The target is adenylyl-sulfate kinase from Bacillales.

Target sequence: MSCVVWLTGLSGSGKTTIAYALHDALHKRGVVSFVIDGDKVRKGLNSDLGFSPADRQENVRRIGALAKLLMDDGVLPIVASISPQREDRDRVRRQIGEDKFIEVYVNCPIEVCEQRDPKGLYKKVRMGEIQQFTGIHQTYEAPLHPDLVIKSDQVSVDEAVQSILPRLCNQLA

Starting minibinder sequence: HMTLFERLWSMKGFRQFMNKVVKNALAYYSPKLAKRIAKTVLKAMKVTDPKVQDQIFNKAAKTVRNGLMEEDEDYPD

Folding the sequences together gives this model.
Amino acid sequence: MSCVVWLTGLSGSGKTTIAYALHDALHKRGVVSFVIDGDKVRKGLNSDLGFSPADRQENVRRIGALAKLLMDDGVLPIVASISPQREDRDRVRRQIGEDKFIEVYVNCPIEVCEQRDPKGLYKKVRMGEIQQFTGIHQTYEAPLHPDLVIKSDQVSVDEAVQSILPRLCNQLA
Amino acid sequence: HMTLFERLWSMKGFRQFMNKVVKNALAYYSPKLAKRIAKTVLKAMKVTDPKVQDQIFNKAAKTVRNGLMEEDEDYPD
Repeated sequence: MSCVVWLTGLSGSGKTTIAYALHDALHKRGVVSFVIDGDKVRKGLNSDLGFSPADRQENVRRIGALAKLLMDDGVLPIVASISPQREDRDRVRRQIGEDKFIEVYVNCPIEVCEQRDPKGLYKKVRMGEIQQFTGIHQTYEAPLHPDLVIKSDQVSVDEAVQSILPRLCNQLA
Repeated sequence: HMTLFERLWSMKGFRQFMNKVVKNALAYYSPKLAKRIAKTVLKAMKVTDPKVQDQIFNKAAKTVRNGLMEEDEDYPD
């Protein structure tokens, strides 16, 4: 049985932290997985892409294609990507298979994301060093029907992982 | 005249990305499984020649083993 975990949400919401903690939990349960980190993908696979809506669409398409190849090879992909446009995520869901695509909305209010600013990106945005930033210059479109909502400002990383694991129970058999 | 491997490995972004892919895979999995994961990633990047894939994996694995990883730059998603 195969599936993809797709973590969407604002920068600073905790997507990457949750992704790697989930990876560790799956490893302890004998499940082979791989984290597709949106920041790291832009350094290699998608280094030619900017942050226009069209480039963000292509970025999400390529991440989805990688996830499908990993899934087909027996590796559970864990995607951590803002992926701000709903239709882009929905297109990936259709290509992967609706019963295989676990959409997790990591919901952290932008004020909390900016206060935490774990990568220093919000500070750079406010200083004018970064433009086309989701949540400030560009819209983030929350999922309408996510498989799971994690209020990451209210729960620990371990609690978030524990809420995701039951959605994957046929991978844990 | 550089080989395909030499051209790809000269690209800082490509090198950094593949080093992290291999580091993360080797932290959890056998070299055989880590290599399979790396080759799947390379296939997605349209790097399909098995000899080139082996060269990339071997170079990344050596880099990870020797602690020669380059510093990351901040990138907005």

Every structure and every change in binding described here is a computed prediction, not a measurement.

The first variant is Ala44Val, in helix 3 of the binder, and it is predicted to weaken binding. Ala44 rests against the target's Leu66, and with valine there the model finds no reliable placement for the binder. The branched side chain may be too bulky for this spot.

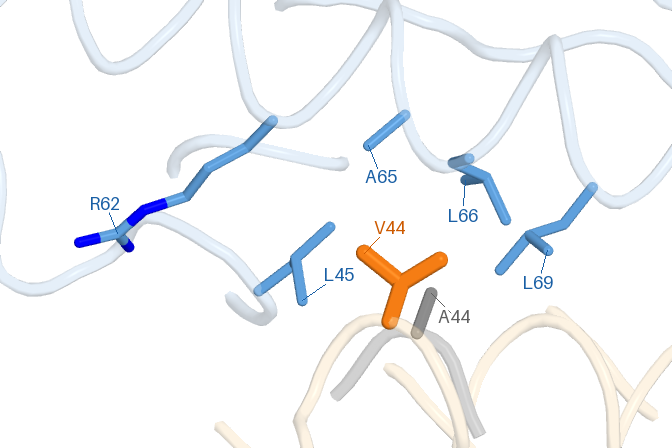
Ala44Val, with the old side chain in gray, the new one in orange, and target residues including Leu66 and Leu69 in blue. Here and below, any dashes link polar atoms that lie close in one sampled model; some don't hold up in repeat predictions, and the text doesn't count them.

Ile37Gln, also in helix 3, ranks far below the starting design. Ile37 lies against the ring of the target's Phe34, whereas the glutamine variant has no dependable docked structure. An amide is probably a poor partner for that ring, since burying it costs hydrogen bonds to water that phenylalanine cannot replace.

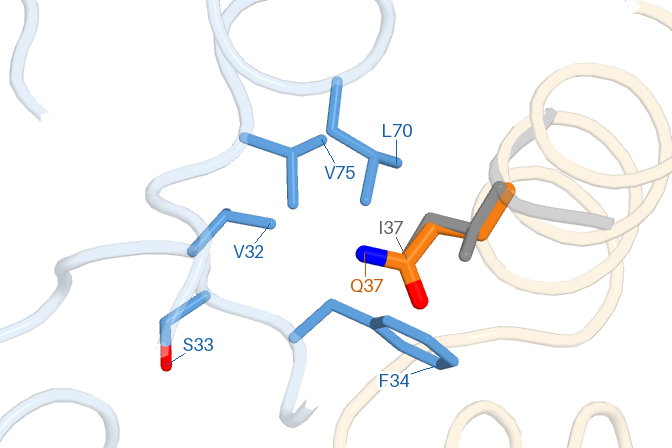
Ile37Gln, overlaid on the earlier design's pose, with target residues Val32, Phe34 and Leu70.

With Tyr28Leu, in helix 2, predicted affinity falls sharply. The tyrosine contacts His23 and His27 on a target helix, and once it is replaced the binder's position becomes uncertain. Leucine is hydrophobic too, so I suspect that the histidines need the reach and flat face of a ring.

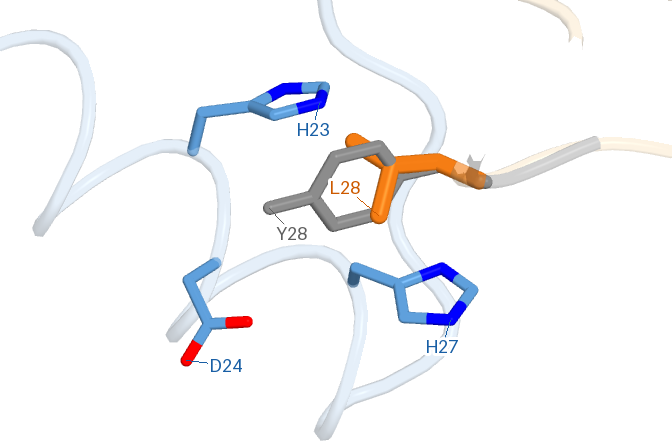
Tyr28Leu, superimposed on the earlier design's pose, beside target His23, Asp24 and His27.

The next variant combines Phe14Leu and Phe17Lys in helix 2, and the modelled interaction gets much weaker. Phe14 only grazes the target's Lys43, while Phe17 covers its Lys40, Val41 and Gly44. No convincing complex emerges for the variant. Putting a positive charge beside target lysines is a plausible cause, although the two mutations are not separated.

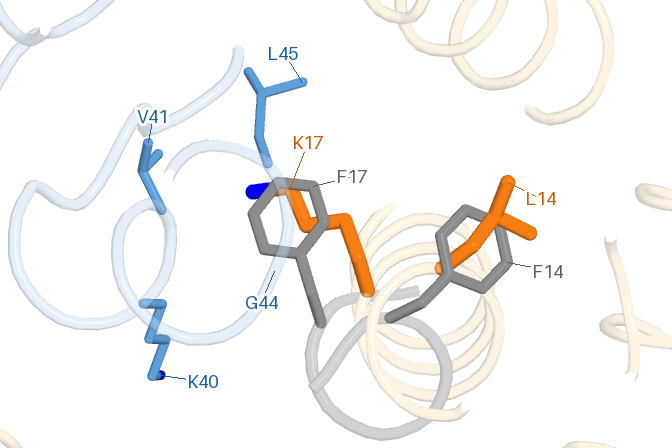
Phe17Lys and Phe14Leu, with target Lys40, Val41, Gly44 and Leu45.

Phe17Thr together with Glu73Tyr is less likely to bind, by the model, than the starting design. Threonine is much smaller than the ring that lay across target Lys40, Val41 and Gly44. Glu73, in the binder's tail loop, hydrogen-bonds to target Lys43 through its backbone, which tyrosine could in principle also do. The variant cannot be placed reliably, and either mutation could be responsible.

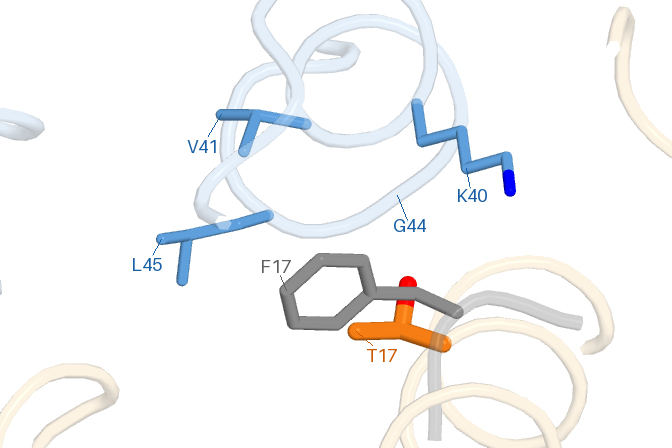
Phe17Thr next to target Lys40, Val41, Gly44 and Leu45.

Tyr75Phe, further along the tail, leaves predicted binding about the same. Either ring leans on the target's Lys43, which suggests that the hydroxyl adds little. The starting design remains the best design so far.

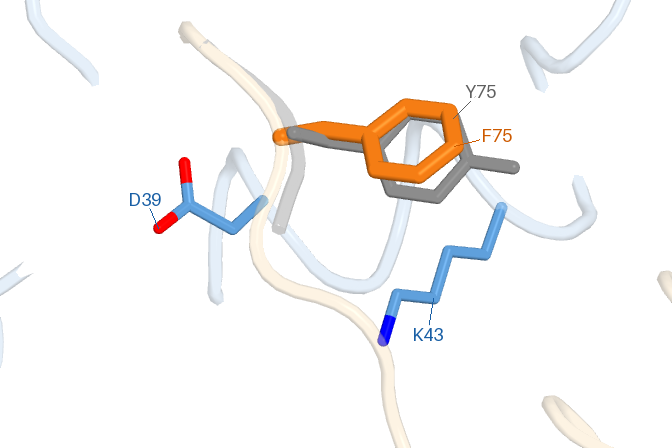
Tyr75Phe with the target's Asp39 and Lys43.

Pairing Arg36Glu with Val41Arg in helix 3 is predicted to weaken binding greatly. Both original residues make only marginal contact, Arg36 with target Asp73 and Val41 with target Phe34 and Leu66, and the variant has no well-defined binding mode. Each mutation looks chemically awkward: one brings an acid toward an acid, and the other points a charge at a hydrophobic patch.

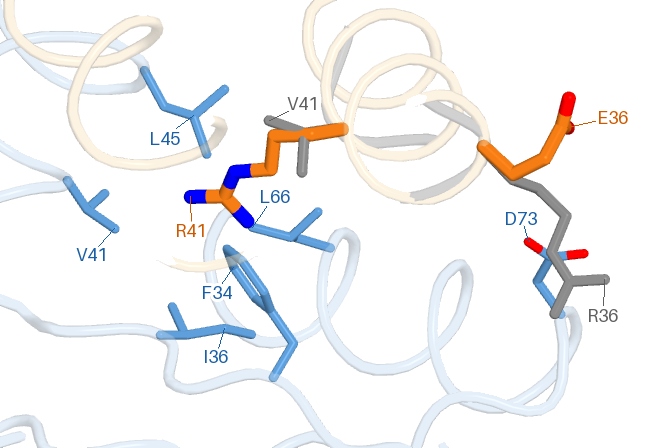
Val41Arg and Arg36Glu, laid onto the earlier design's pose, with target Phe34, Leu66 and Asp73.

Arg36Glu alone also ranks lower than the starting design, though by less than the pair. The light contact with target Asp73 again gives way to an uncertain complex, consistent with repulsion between carboxylates. The milder loss implies that Val41Arg does additional harm.

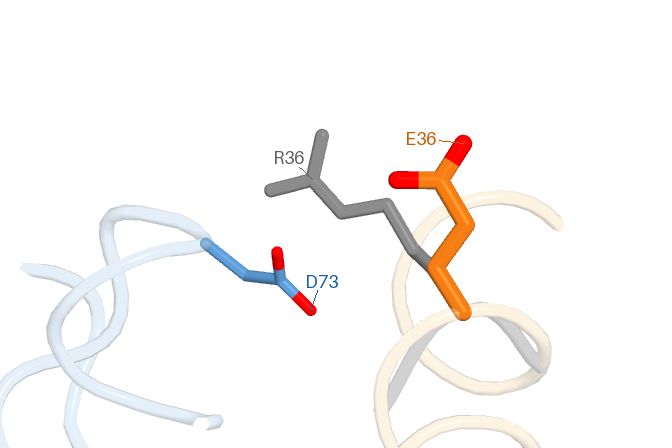
Arg36Glu and the target's Asp73.

Predicted affinity falls when Ala44Val is combined with its helix 3 neighbour Met45Ile. In the starting design Ala44 meets target Leu66, and Met45 reaches target Gly44 and Leu45; the variant yields no trustworthy contacts to compare. Side chains that branch near the backbone may fit poorly here, but Ala44Val is already unfavorable alone, so this says little about Met45Ile.

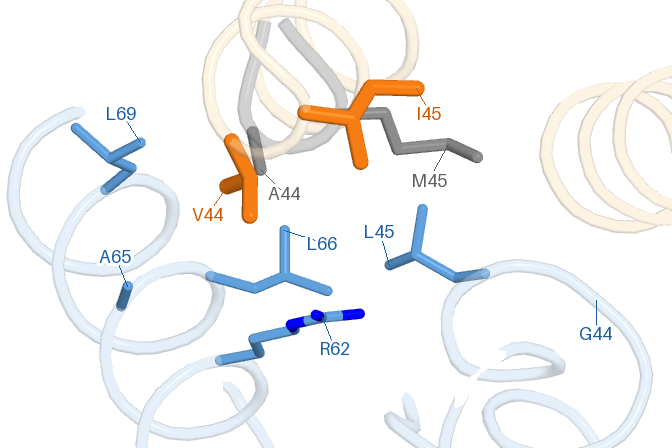
Ala44Val and Met45Ile among target residues including Gly44, Leu45 and Leu66.

Thr40Ile and Val41Ile, made together in helix 3, make the modelled interaction much stronger. Thr40 touched target Leu69 and Leu70 and hydrogen-bonded to target Asp73. Ile40 gives up that bond but packs against the same residues. Ile41 settles onto target Phe34 and Leu66, which valine scarcely reached, and the binder's Tyr28 gains a contact with target Asp24. Fuller burial of the hydrophobic patch probably outweighs the lost bond, though the credit belongs to the pair. Both mutations are carried forward in the best design so far.

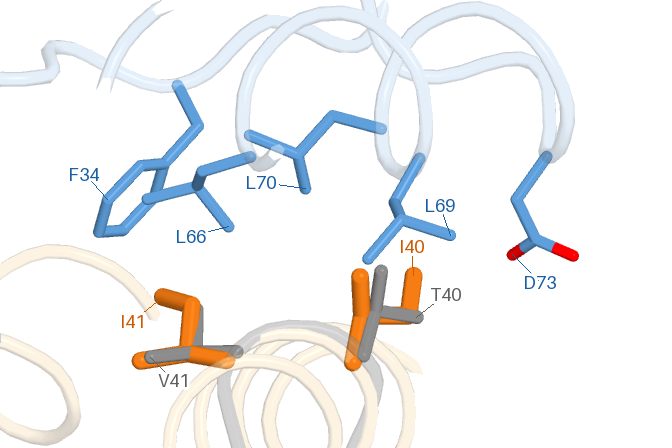
Thr40Ile and Val41Ile with target Phe34, Leu66, Leu69, Leu70 and Asp73.

On this background, Gly13Trp in helix 2 with Arg36Lys in helix 3 ranks far lower. Gly13 only brushed target Lys43 and Gly44, and the tryptophan now presses on Gly44. Arg36, which by this stage forms a salt bridge with target Asp73, becomes a lysine that hydrogen-bonds to that residue's backbone instead. Meanwhile the binder's Phe17 loses target Lys40 and Val41, and its Tyr28 no longer packs against Asp24. The indole may be wedging helix 2 away, but the missing salt bridge could matter as well.

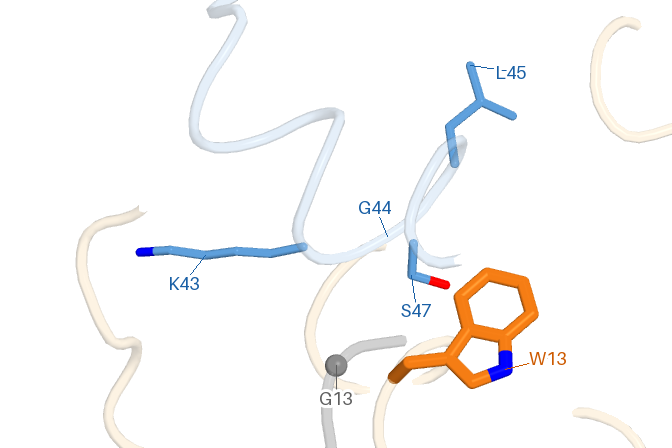
Gly13Trp near target Lys43, Gly44, Leu45 and Ser47.

Lys20Trp in helix 2 and Ile40Tyr in helix 3 together bring a large fall in predicted affinity. Trp20 keeps the lysine's contact with target Lys40 and adds Phe34 and Asp37, and the binder's Asp72 picks up packing against target Lys43. Tyr40 touches and hydrogen-bonds to target Asp73 but leaves Leu69 and Leu70. Uncovering those leucines seems the likelier cost, although this variant cannot establish that.

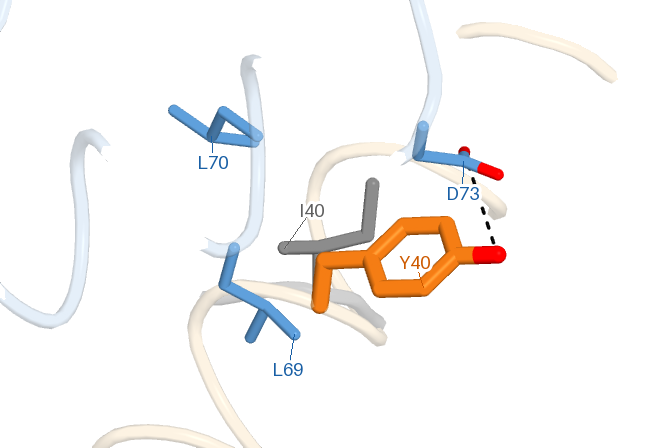
Ile40Tyr with target Leu69, Leu70 and Asp73.

The single mutation Phe17Ile makes the design much less likely to bind, by the model. Phenylalanine spans target Lys40, Val41 and Gly44, whereas isoleucine retains only Gly44. Further along helix 2, Tyr28 also loses a hydrogen bond to target Asp24. The shorter, beta-branched side chain apparently leaves this target helix poorly covered, with nothing to compensate.

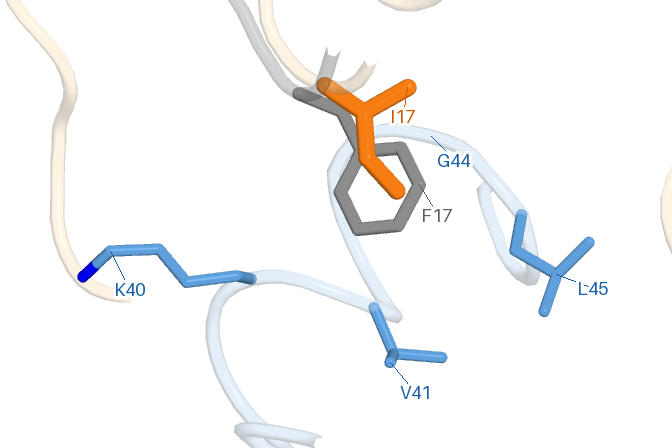
Phe17Ile beside target Lys40, Val41, Gly44 and Leu45.

Ile41Phe is predicted to strengthen binding. The ring preserves the contacts of helix 3 with target Phe34 and Leu66 and extends to Leu70, while the binder's Asn24 also comes against Phe34. The patch seems to have room for a larger hydrophobic group, and contact between aromatic rings may help. This variant becomes the best design so far.

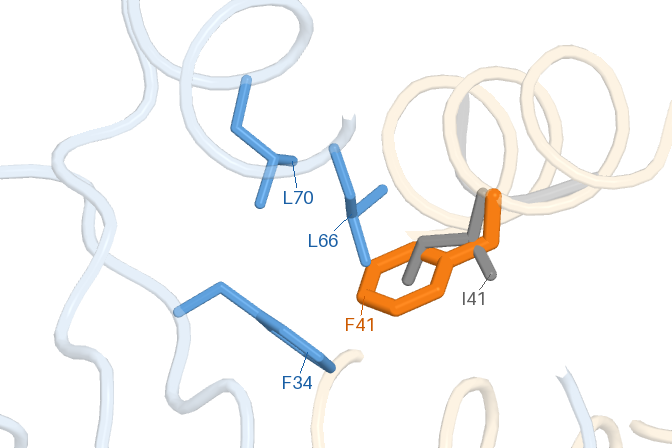
Ile41Phe with target Phe34, Leu66 and Leu70.

Pro76Glu, in the tail, ranks about level with that design. Proline touches target Phe51 and Leu121. Glutamate instead forms a salt bridge with target Arg56, packs against Ile82 and Phe133, and hydrogen-bonds to both the side chain and backbone of Thr134. Next door, however, the binder's Asp77 loses its contact with target Asp39 and its backbone hydrogen bond to Arg56. The gains and losses may cancel, or contacts from a presumably flexible tail may count for little. Proline stays.

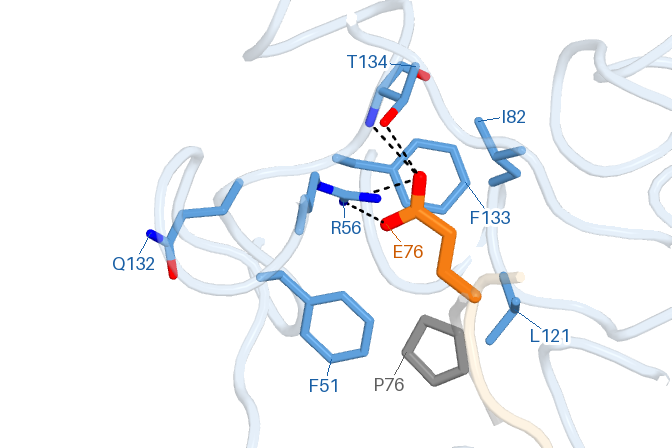
Pro76Glu among target residues including Phe51, Arg56, Ile82, Phe133 and Thr134.

With Phe41Gln the modelled interaction gets far weaker. The ring that sat on target Phe34, Leu66 and Leu70 is gone, and the binder no longer docks convincingly. Taken with the earlier arginine, this suggests that position 41 needs nonpolar surface as well as size.

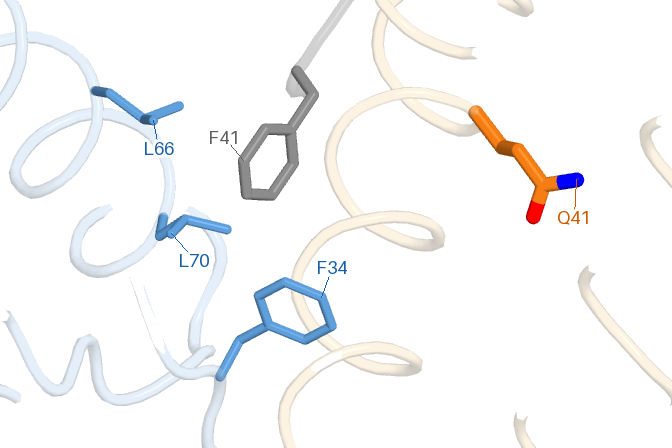
Phe41Gln, overlaid on the earlier design's pose, with target Phe34, Leu66 and Leu70.

Combining Phe17Leu with Lys20Trp in helix 2 raises predicted affinity. Leu17 holds on to target Gly44 and Leu45 but relinquishes Lys40 and Val41. Trp20, replacing a lysine that by now hardly reaches target Lys40, lies against that residue as well as Phe34 and Asp37. Some packing disappears elsewhere: the binder's Phe41, Tyr75 and Pro76 lose target Leu70, Arg42 and Leu121, respectively.

My reading is that the indole takes over surface vacated at position 17, which would explain why a smaller residue is tolerated here when isoleucine alone was not. Leucine's different branching may also matter, and neither mutation is tested alone. Both join the best design so far.

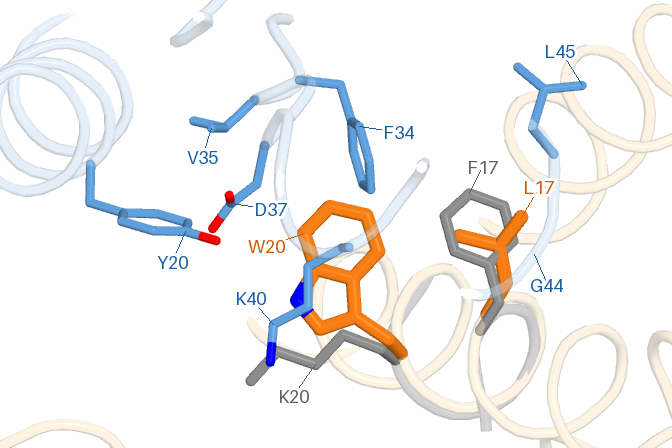
Phe17Leu and Lys20Trp with target residues including Phe34, Asp37, Lys40, Gly44 and Leu45.

Tyr28Phe makes no appreciable difference to predicted binding and is not retained. The ring still rests on target His23 and His27, while the hydrogen bond to Asp24 goes with the hydroxyl. Set beside the large loss with leucine, this points to the aromatic ring as the useful part of the residue.

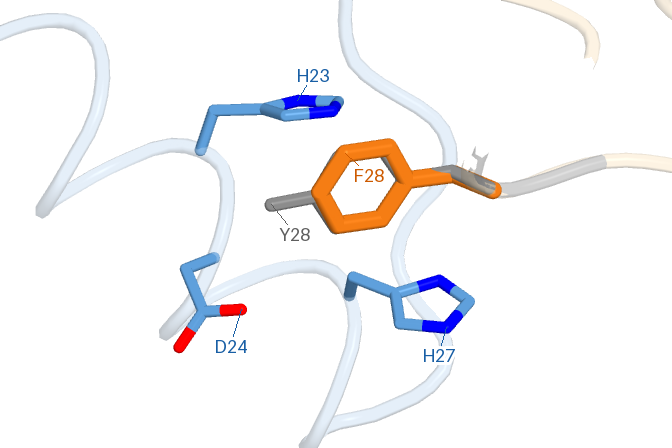
Tyr28Phe beside target His23, Asp24 and His27.

The best design overall carries Phe17Leu, Lys20Trp, Thr40Ile and Val41Phe. It ranks far higher than the starting design, and its interface is predicted with confidence.

Final sequence: HMTLFERLWSMKGFRQLMNWVVKNALAYYSPKLAKRIAKIFLKAMKVTDPKVQDQIFNKAAKTVRNGLMEEDEDYPD

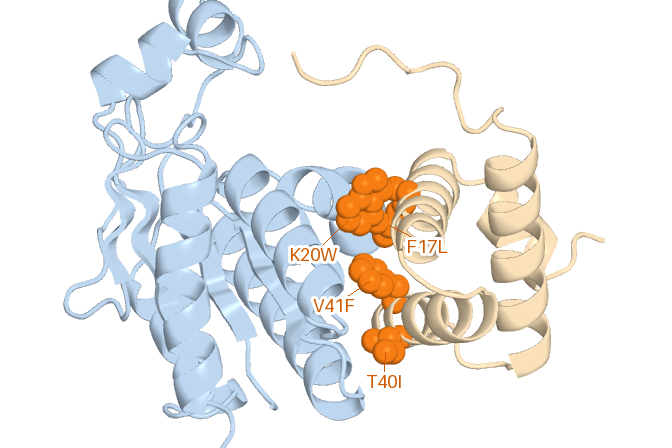
The whole final complex, with the target in pale blue, the binder in pale orange and the side chains that differ from the start as orange spheres.

What the predictions favor against this target is, above all, hydrophobic coverage of its Phe34, Leu66, Leu69 and Leu70. Helix 3 of the binder supplies this with isoleucines at 37 and 40 and phenylalanine at 41. Around that core, the model prefers a small alanine at 44 and an arginine at 36, opposite target Asp73. On helix 2 it favors an aromatic ring at 28 against the target's histidines, and enough nonpolar bulk at 17 and 20 to cover the target from Lys40 to Leu45, best provided here by leucine with tryptophan.

The predictions argue against polar or charged side chains at binder positions 37 and 41, an acid at 36, valine at 44, leucine at 28, and shrinking 17 without compensation nearby. Tryptophan at 13 and tyrosine at 40 are also suspect, though each appears only alongside another mutation. Extra polar contacts in the tail bring no predicted gain, whereas every variant that improves the design adds well-fitting nonpolar contact from a helix.